The target is a bacterial ParB-like nuclease family protein.

Target sequence: MRVLGASSEDEMVACFLRGELASRRFGPKLRSHLAVGEERLLARPDLADEGANRARRALLAATRGYGENRDLFENFPTGVTWIRALLSNEEASGVRYIDYSYWIELSGGSRRPTDAAKRIRAGLRAFEVPNEPFLEAADARSGFPPLILVGERRDELVCLEGNLRLTAYALAGFPADIECLVGTAPAMRRWAR

Starting nanobody, numbered sequentially along the chain like the target: EVQLLESGGGLVQAGDSLRLSCAASGRTFFKNVMGWFRQAPGKEREFVAAIIDFDGITYYADSVKGRFTISRDNAKNTVYLQMNSLKPEDTAIYYCAAVVYTKSTSNGKRVKYIYWGQGTQVTVSS

Backbone model:
């Protein structure tokens, strides 16, 4: 991978929430936790503003269990080292989905986006969930936010946020280098299995 | 290793509401697709509703759309079925189900298991 620079946990939190704000399914839930005018916390985050950083952490805690050892962030380690990077198509094809039953079923057990793409092209569905969102995303590939990837090491990564976008990239044949935030920690093995 | 325990069934009148609960044991609850099925006397078990771990998307059988709502509370490891505007045709034993994948140690692939609760009776009189 090509390292673009250092990042931070607060940049990861901001990036996560911004991606969710655009989601048809999670966006309304996220907005229900926002006070009037708080959308600005997510659209143009100021990472130097510690009050805003605390607000974003609290929002991710409320919606996804961040910092509370529950839900998506159960067994998520502290002390994660974050970088901003570009992944090649070969590296991105090696990223695995999160260890959730939907993504396991979609990929036929492998958690590999290339296997999921093959199954989607064959008309197979996980739990009867429509695949149109993946196909639409694959057609409209510009403007995707960075993927959020985690692992014990940089060469064994699991997608924390952006599994839909990862699938869209796979459907398109990984046509370009992919911007990501990469978080590593020794204890990440407990989360990124 | 997932145990599911349904509760909240009973005898009600047509038009009434009832809320079923399914308490799950185990630490994989939030990662699992959860659902409700039902079996009326002399009929096969049929799908009622599901909630997907990805996005929390919900799906319903046509016969219950607009009347039933599936939800879950991950803090309590519990999934709910809110049943409104009940009809005599809704009379059945209601079963909670969980789809769980367990990692194979030999090849790294996941093996699918479906766990069922014991069922709770819902009876709707006219």
């Amino acid at each position: 991978m090509r390292v673009l620079g250092a990042s931070s946990e607060d940049e990861m939190v901001a990036c996560f929430l911004r991606g969710e704000l655009a989601s048809r399914r999670f966006g309304p839930k996220l907005r229900s936790h926002l006070a009037v005018g708080e959308e600005r916390l997510l659209a143009r985050p100021d990472l130097a503003d510690e009050g805003a950083n605390r607000a974003r952490r609290a929002l991710l805690a409320a919606t996804r269990g961040y910092g509370e050892n529950r839900d998506l962030f159960e067994n998520f380690p502290t002390g994660v080292t974050w970088i901003r990077a570009l992944l090649s198509n070969e590296e991105a094809s090696g990223v695995r989905y999160i260890d959730y039953s939907y993504w396991i079923e979609l990929s036929g057990g492998s958690r590999r986006p290339t296997d999921a793409a093959k199954r989607i092209r064959a008309g197979l569905r996980a739990f009867e969930v429509p695949n149109e969102p993946f196909l639409e995303a694959a057609d409209a590939r510009s403007g995707f936010p960075p993927l959020i990837l985690v692992g014990e090491r940089r060469d064994e990564l699991v997608c924390l946020e952006g599994n839909l976008r990862l699938t869209a990239y796979a459907l398109a044949g990984f046509p370009a280098d992919i911007e990501c935030l990469v978080g590593t920690a020794p204890a990440m093995r407990r989360w990124a299995r | 290793e997932v145990q599911l325990l349904e509760s909240g069934g009973g005898l009600v009148q047509a038009g009434d509401s009832l809320r079923l609960s399914c308490a799950a044991s185990g630490r994989t609850f939030f990662k699992n697709v959860m659902g409700w099925f039902r079996q009326a006397p002399g009929k096969e078990r049929e799908f009622v509703a599901a909630i997907i771990d990805f996005d929390g998307i919900t799906y319903y059988a046509d016969s219950v759309k607009g009347r039933f709502t599936i939800s879950r509370d991950n803090a309590k490891n519990t999934v709910y079925l809110q049943m409104n505007s009940l009809k005599p045709e809704d009379t059945a034993i209601y079963y909670c189900a969980a789809v769980v994948y367990t990692k194979s140690t030999s090849n790294g692939k996941r093996v699918k298991y479906i766990y069922w609760g014991q069922g709770t009776q819902v009876t709707v009189s006219s």

All structures and outcomes here are computed predictions rather than laboratory measurements.

Problem: The binder's Ile57, in CDR2, rests against target Arg25. Would you expect I57Y to loosen the binder's predicted hold on the target?

Solution: No, the predicted hold tightens, and this mutant becomes the baseline. Tyr57 keeps the Arg25 contact and also reaches target Val129, so the longer ring probably helps by covering more nonpolar surface.

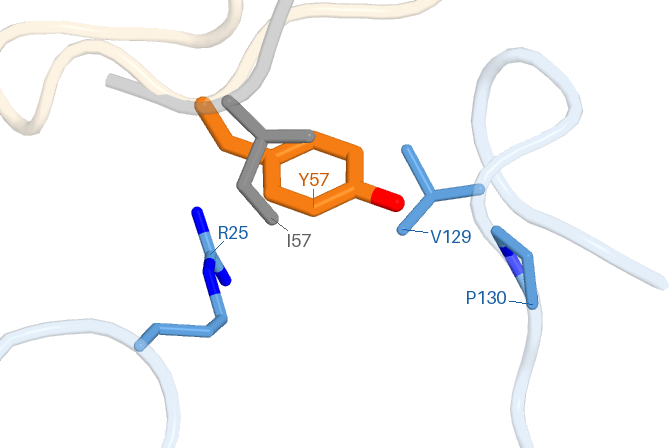
I57Y near target Arg25, Val129 and Pro130, with the old side chain gray, the new one orange and target residues blue. Throughout, dashed lines are the polar contacts of just the one model drawn; the text goes by what most predictions agree on, which may be fewer bonds.

Problem: Binder Lys31, in CDR1, lies against target Tyr100 and near Arg193, and its backbone hydrogen-bonds to Ser101. Binder Ile52, in CDR2, touches target Tyr102 and Val129. Can K31Y with I52F be regarded as beneficial for predicted engagement?

Solution: No, the pair is predicted to be highly detrimental. The mutant has no reliable bound arrangement. The added rings may crowd the interface, but neither edit can be blamed individually.

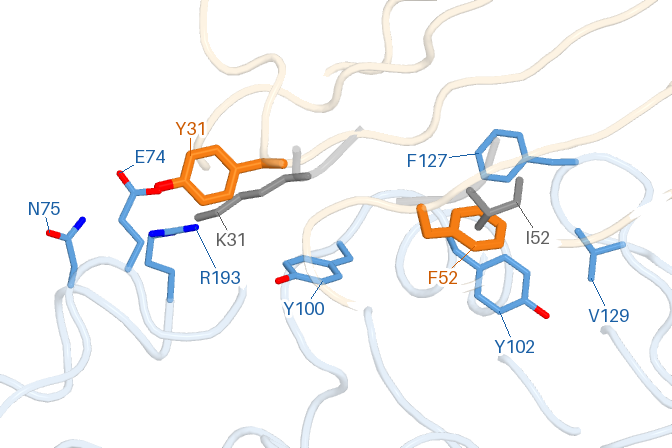
K31Y and I52F with target Tyr100, Tyr102, Phe127 and Val129.

Problem: In the baseline, the binder's CDR2 residue Phe54 sits against target Arg64, Leu72 and Tyr100. Is the F54N mutant predicted to bind more tightly?

Solution: No, predicted binding is essentially unchanged, and the baseline stays. Asn54 only grazes target Asp71 and Tyr100, and binder Asp53 loses its hydrogen bonds to the target backbone. The contacts do not explain why these losses cost so little.

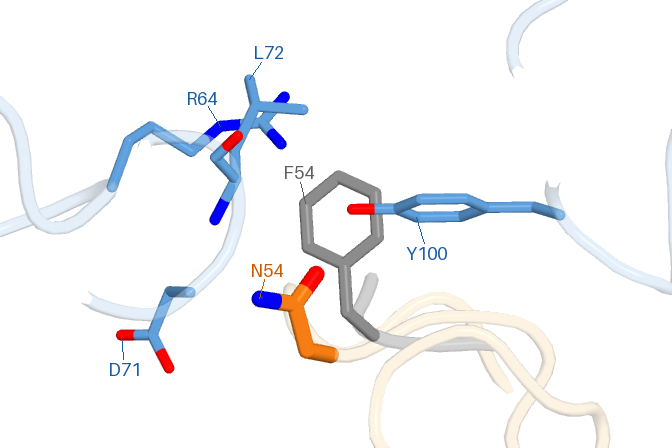
F54N with target Arg64, Asp71, Leu72 and Tyr100.

Problem: Binder Lys31 lies along target Tyr100 and Ser101, close to the like charge of Arg193. Does K31W weaken or strengthen the modelled association?

Solution: It weakens the modelled association greatly, leaving no dependable placement for the binder. A rigid ring probably fits poorly where the backbone must approach target Ser101. That could also account for the earlier mutant containing K31Y.

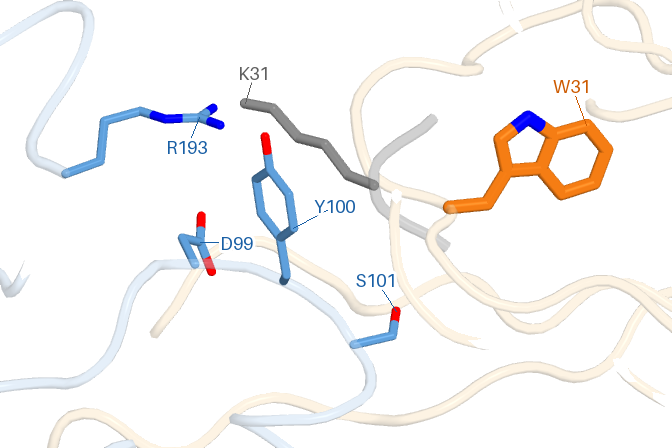
K31W laid onto the baseline pose, with target Asp99, Tyr100, Ser101 and Arg193.

Problem: Binder Phe54 contacts target Arg64, Leu72 and Tyr100. Would you expect F54R to loosen the predicted hold?

Solution: No, the predicted hold is about the same, and the edit is not kept. Arg54 hydrogen-bonds through its backbone to target Arg25 but brings positive charge near Arg64. These effects may offset each other, and the ring again seems replaceable in this baseline.

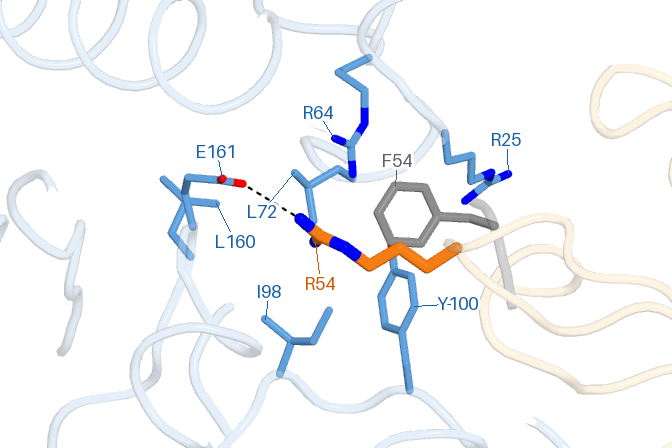
F54R with target Arg25, Arg64, Leu72 and Tyr100.

Problem: Binder Phe54 meets target Arg64, Leu72 and Tyr100, while binder Tyr57 meets Arg25 and Val129. Is F54T with Y57R beneficial for predicted engagement?

Solution: No, predicted engagement suffers severely, and no convincing complex emerges. Arg57 could be repelled by target Arg25, or losing both rings could be too much. The paired edits leave this unresolved.

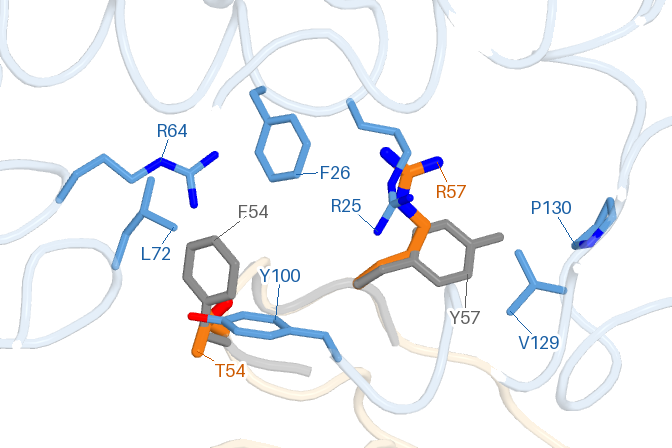
F54T and Y57R laid onto the baseline pose, with target Arg25, Arg64, Tyr100 and Val129.

Problem: The binder's Tyr101, in CDR3, lies on target Ser101, Ile104 and Glu105 and hydrogen-bonds to Glu105. Binder Phe54 touches target Arg64, Leu72 and Tyr100. Is the mutant with F54D and Y101E predicted to bind more tightly than the baseline?

Solution: No, predicted binding is far weaker, with no trustworthy pose. Glu101 would put negative charge beside target Glu105, which is a plausible cause, although F54D may contribute too.

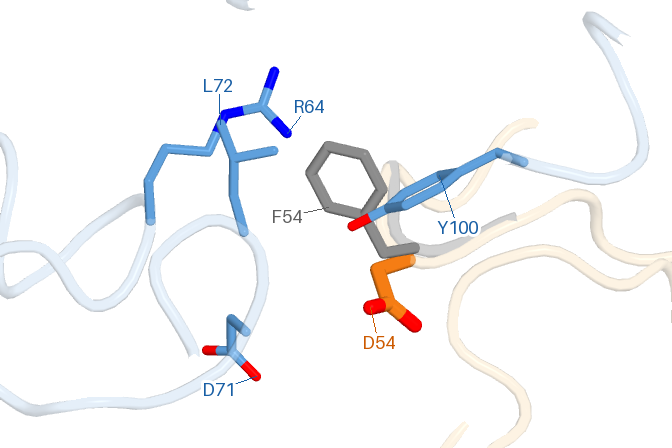
F54D laid onto the baseline pose, with target Arg64, Asp71, Leu72 and Tyr100.

Problem: Binder Asp55, in CDR2, touches target Phe26. Does D55E weaken or strengthen the modelled association?

Solution: It strengthens the modelled association, and the edit joins I57Y in the baseline. Glu55 settles against target Ser23 and Arg24, hydrogen-bonding to Ser23 and to the backbone of Arg24 and Arg25. Its own backbone also bonds to Arg24. The charge is unchanged, so the extra methylene probably supplies the reach these bonds need.

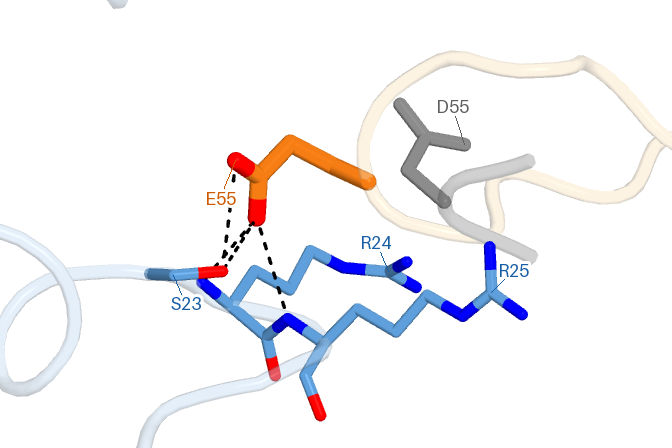
D55E with target Ser23, Arg24 and Arg25, the old binder laid onto the new pose.

Problem: In the binder's CDR2, Asp53 lies against target Tyr100 and hydrogen-bonds to the backbone of Ser101 and Tyr102. Binder Gly56 just brushes target Arg24 and Arg25. Would you expect D53A with G56D to loosen the predicted hold?

Solution: Yes, the predicted hold loosens, so both edits are dropped. Asp56 gains a salt bridge to target Arg25, but Ala53 keeps only the Tyr100 contact. Binder Lys31 also loses a hydrogen bond to target Ser101, and binder Glu55 stops packing against Arg24. The salt bridge apparently cannot repay these losses, though neither edit is tested alone.

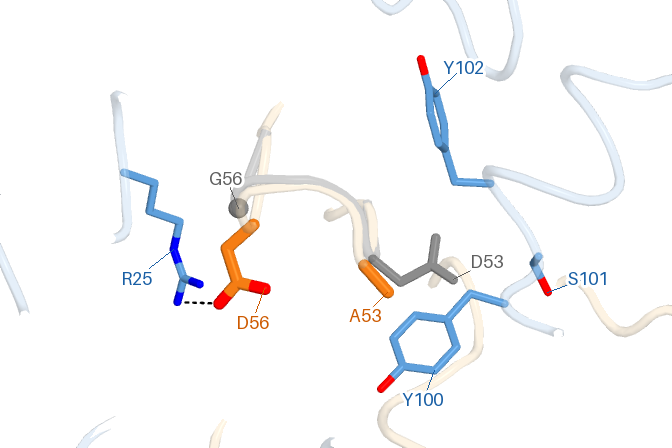
D53A and G56D with target Arg25, Tyr100, Ser101 and Tyr102.

Problem: Binder Asn32, in CDR1, makes only glancing contact with target Ser101. Can N32R be regarded as beneficial for predicted engagement?

Solution: No, it is predicted to be inconsequential and is not kept. Arg32 likewise only skims target Ser101, suggesting that its added length and charge find no partner.

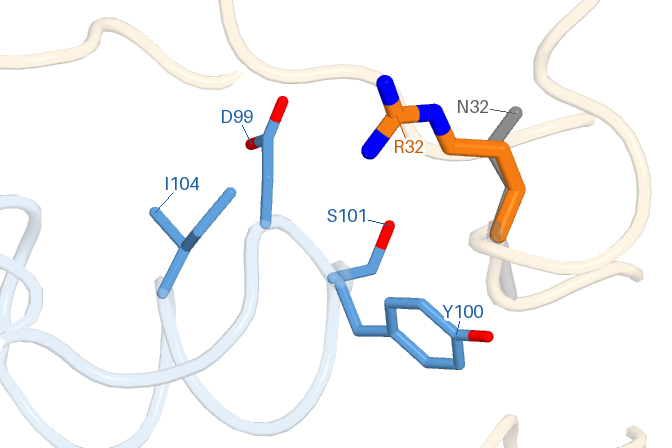
N32R with target Asp99, Tyr100, Ser101 and Ile104.

Problem: In the binder's CDR3, Arg110 touches target Ile104 and sits near the like charge of target Arg111. Binder Val111 has no lasting target contact. Is the mutant with R110W and V111I predicted to bind more tightly than the baseline?

Solution: Yes, tighter binding is predicted, and both edits enter the baseline. Trp110 lies against target Asp99, Ile104 and Arg111, replacing a likely repulsion with a broad, neutral surface. Ile111 still makes no steady contact, and binder Lys103 now lies near target Arg96, another like charge. The contacts point toward the tryptophan, but the gain can only be assigned to the pair.

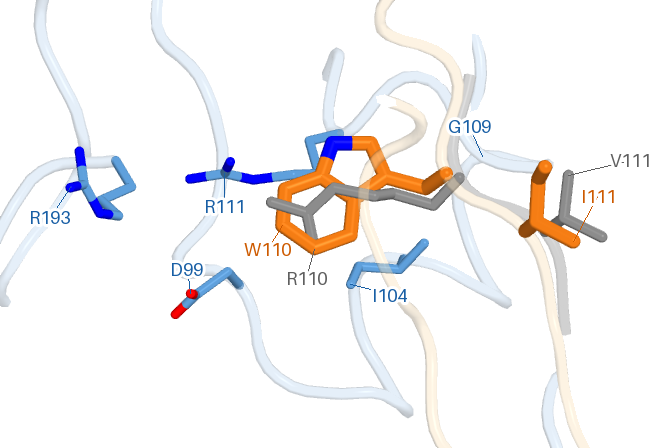
R110W and V111I with target Asp99, Ile104 and Arg111.

Problem: Binder Phe30, in CDR1, rests on target Asp71, Glu74 and Tyr100, while binder Lys109, in CDR3, has no consistent partner. Does F30R with K109R weaken or strengthen the modelled association?

Solution: Neither: the modelled association is about the same, and the baseline stands. Arg30 forms a salt bridge with target Glu74 and hydrogen-bonds to Tyr100 and the Asp71 backbone. Arg109 remains unengaged. The new polar bonds may merely replace what the ring provided.

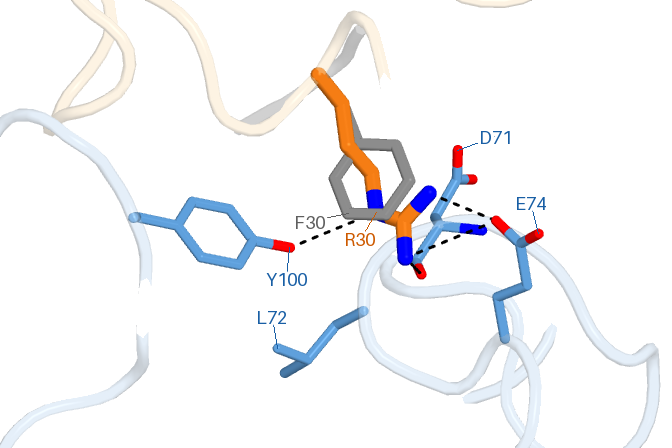
F30R with target Asp71, Leu72, Glu74 and Tyr100.

Problem: In the current baseline, binder Phe54 nestles among target Tyr102, Trp103, Val129 and Phe134. Would you expect F54G to loosen the predicted hold?

Solution: Yes, the predicted hold loosens, and Phe54 stays. Gly54 makes no steady contact, and nearby contacts rearrange, with binder Asp53 letting go of target Ser101. Asparagine and arginine were tolerated when the ring sat elsewhere, so the cost may reflect vacating this hydrophobic patch, or the flexibility glycine adds to the loop.

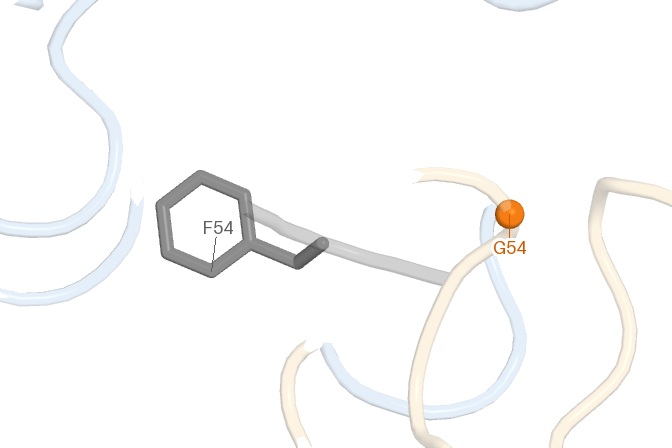
F54G, with the old binder laid onto the new pose and no target residue close enough to draw.

Problem: Binder Val99, in CDR3, touches target Phe127 and hydrogen-bonds through its backbone to Ser101. Can V99D be regarded as beneficial for predicted engagement?

Solution: No, it is predicted to be detrimental and is discarded. The new aspartate loses target Phe127 and hardly reaches Ser101. Binder Asn32 gains a hydrogen bond to target Ser101, but binder Tyr101 loses its bond to Glu105. A carboxylate probably suits this nonpolar spot poorly and unsettles the rest of the loop.

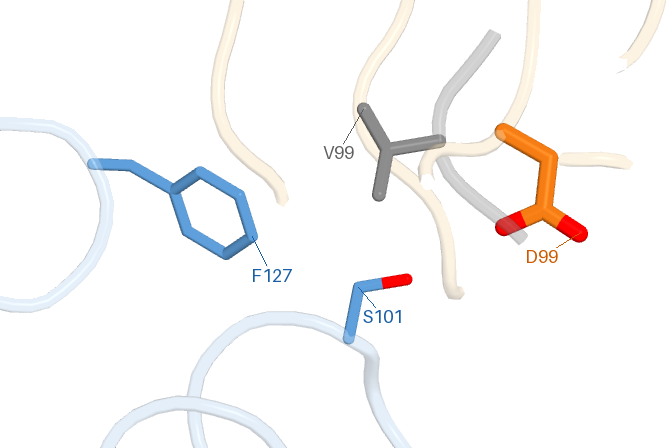
V99D with target Ser101 and Phe127.

Problem: Binder Phe30 contacts target Asp71, Glu74 and Tyr100. Is the mutant with F30R alone predicted to bind more tightly than the baseline?

Solution: No, predicted binding is essentially unchanged, so Phe30 remains. Arg30 makes the same salt bridge and hydrogen bonds as before. This supports an even trade between ring packing and polar bonding, and suggests that K109R was masking no gain.

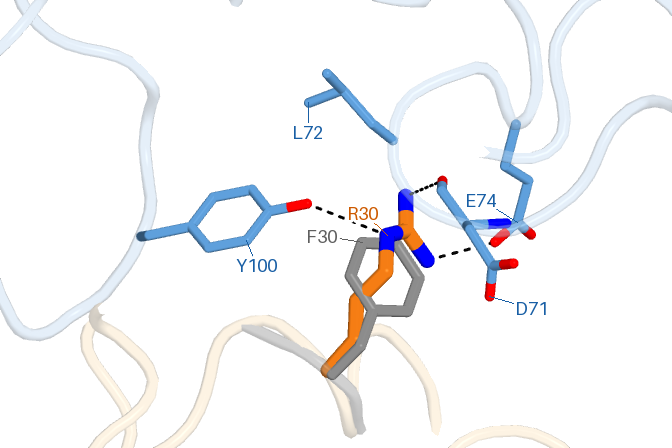
F30R alone with target Asp71, Leu72, Glu74 and Tyr100.

Problem: Binder Tyr57 now lies against target Arg24, Val129 and Pro130. Does Y57G weaken or strengthen the modelled association?

Solution: It does neither to any clear degree in the prediction, and Tyr57 is retained. Gly57 only grazes target Arg25, but binder Ile52 gains a backbone hydrogen bond to that residue and binder Asp53 moves against it, while losing Ser101. This rearrangement may compensate for the missing ring, whose earlier advantage over isoleucine does not make it indispensable.

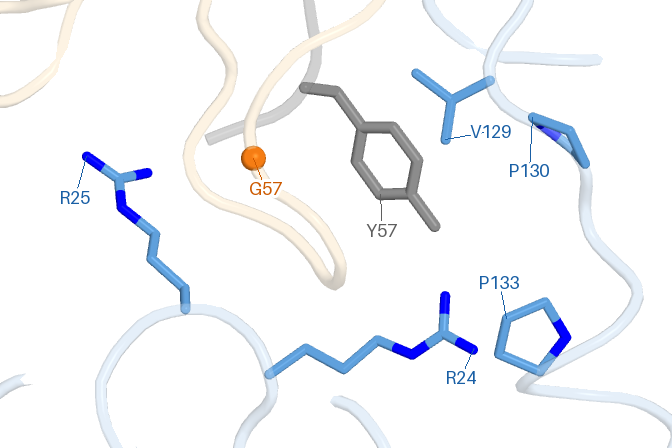
Y57G with target Arg24, Arg25, Val129 and Pro130.

The best design overall carries D55E, I57Y, R110W and V111I. It is predicted to bind far better than the starting nanobody, with a confidently modelled interface.

Final sequence: EVQLLESGGGLVQAGDSLRLSCAASGRTFFKNVMGWFRQAPGKEREFVAAIIDFEGYTYYADSVKGRFTISRDNAKNTVYLQMNSLKPEDTAIYYCAAVVYTKSTSNGKWIKYIYWGQGTQVTVSS

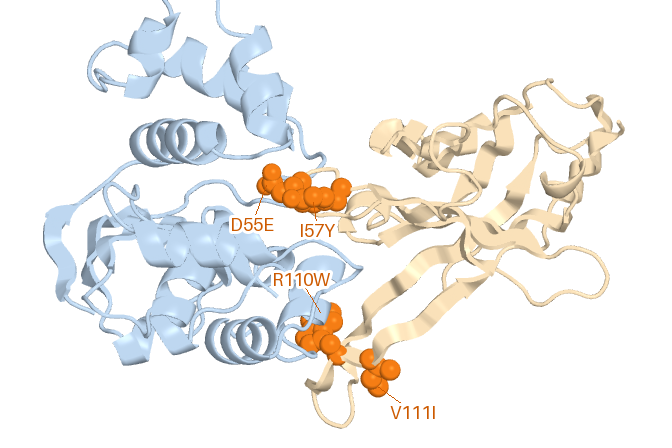
The whole final complex, with the target pale blue, the binder pale orange and side chains that differ from the start as orange spheres.

The predictions favor a binder that grips the target from Asp99 to Glu105 and covers the hydrophobic surface around Phe127 and Val129. For the grip, they favor binder Lys31, salt-bridged to target Asp99 with its backbone against Ser101, and Asp53 bonded to the target backbone. Binder Tyr101 and Lys112 meet target Glu105 with a hydrogen bond and a salt bridge.

For the hydrophobic surface, they favor nonpolar side chains at binder positions 52 and 99, with Phe54 against target Tyr102, Trp103 and Phe134. Around these contacts, they favor Glu55 over aspartate for reaching the loop at target Ser23, and Trp110, tested together with Ile111, beside target Ile104 and Arg111. Binder position 57 prefers tyrosine to isoleucine but tolerates glycine in the final design. Position 30 accepts phenylalanine or arginine, and arginine at 32 or 109 adds nothing evident.

The predictions argue against a bulky ring at binder position 31, glycine at 54 and aspartate at 99. Less certainly, because these edits come only in pairs, they discourage losing Asp53 or placing like charges together, as with Arg57 beside target Arg25 or Glu101 beside target Glu105.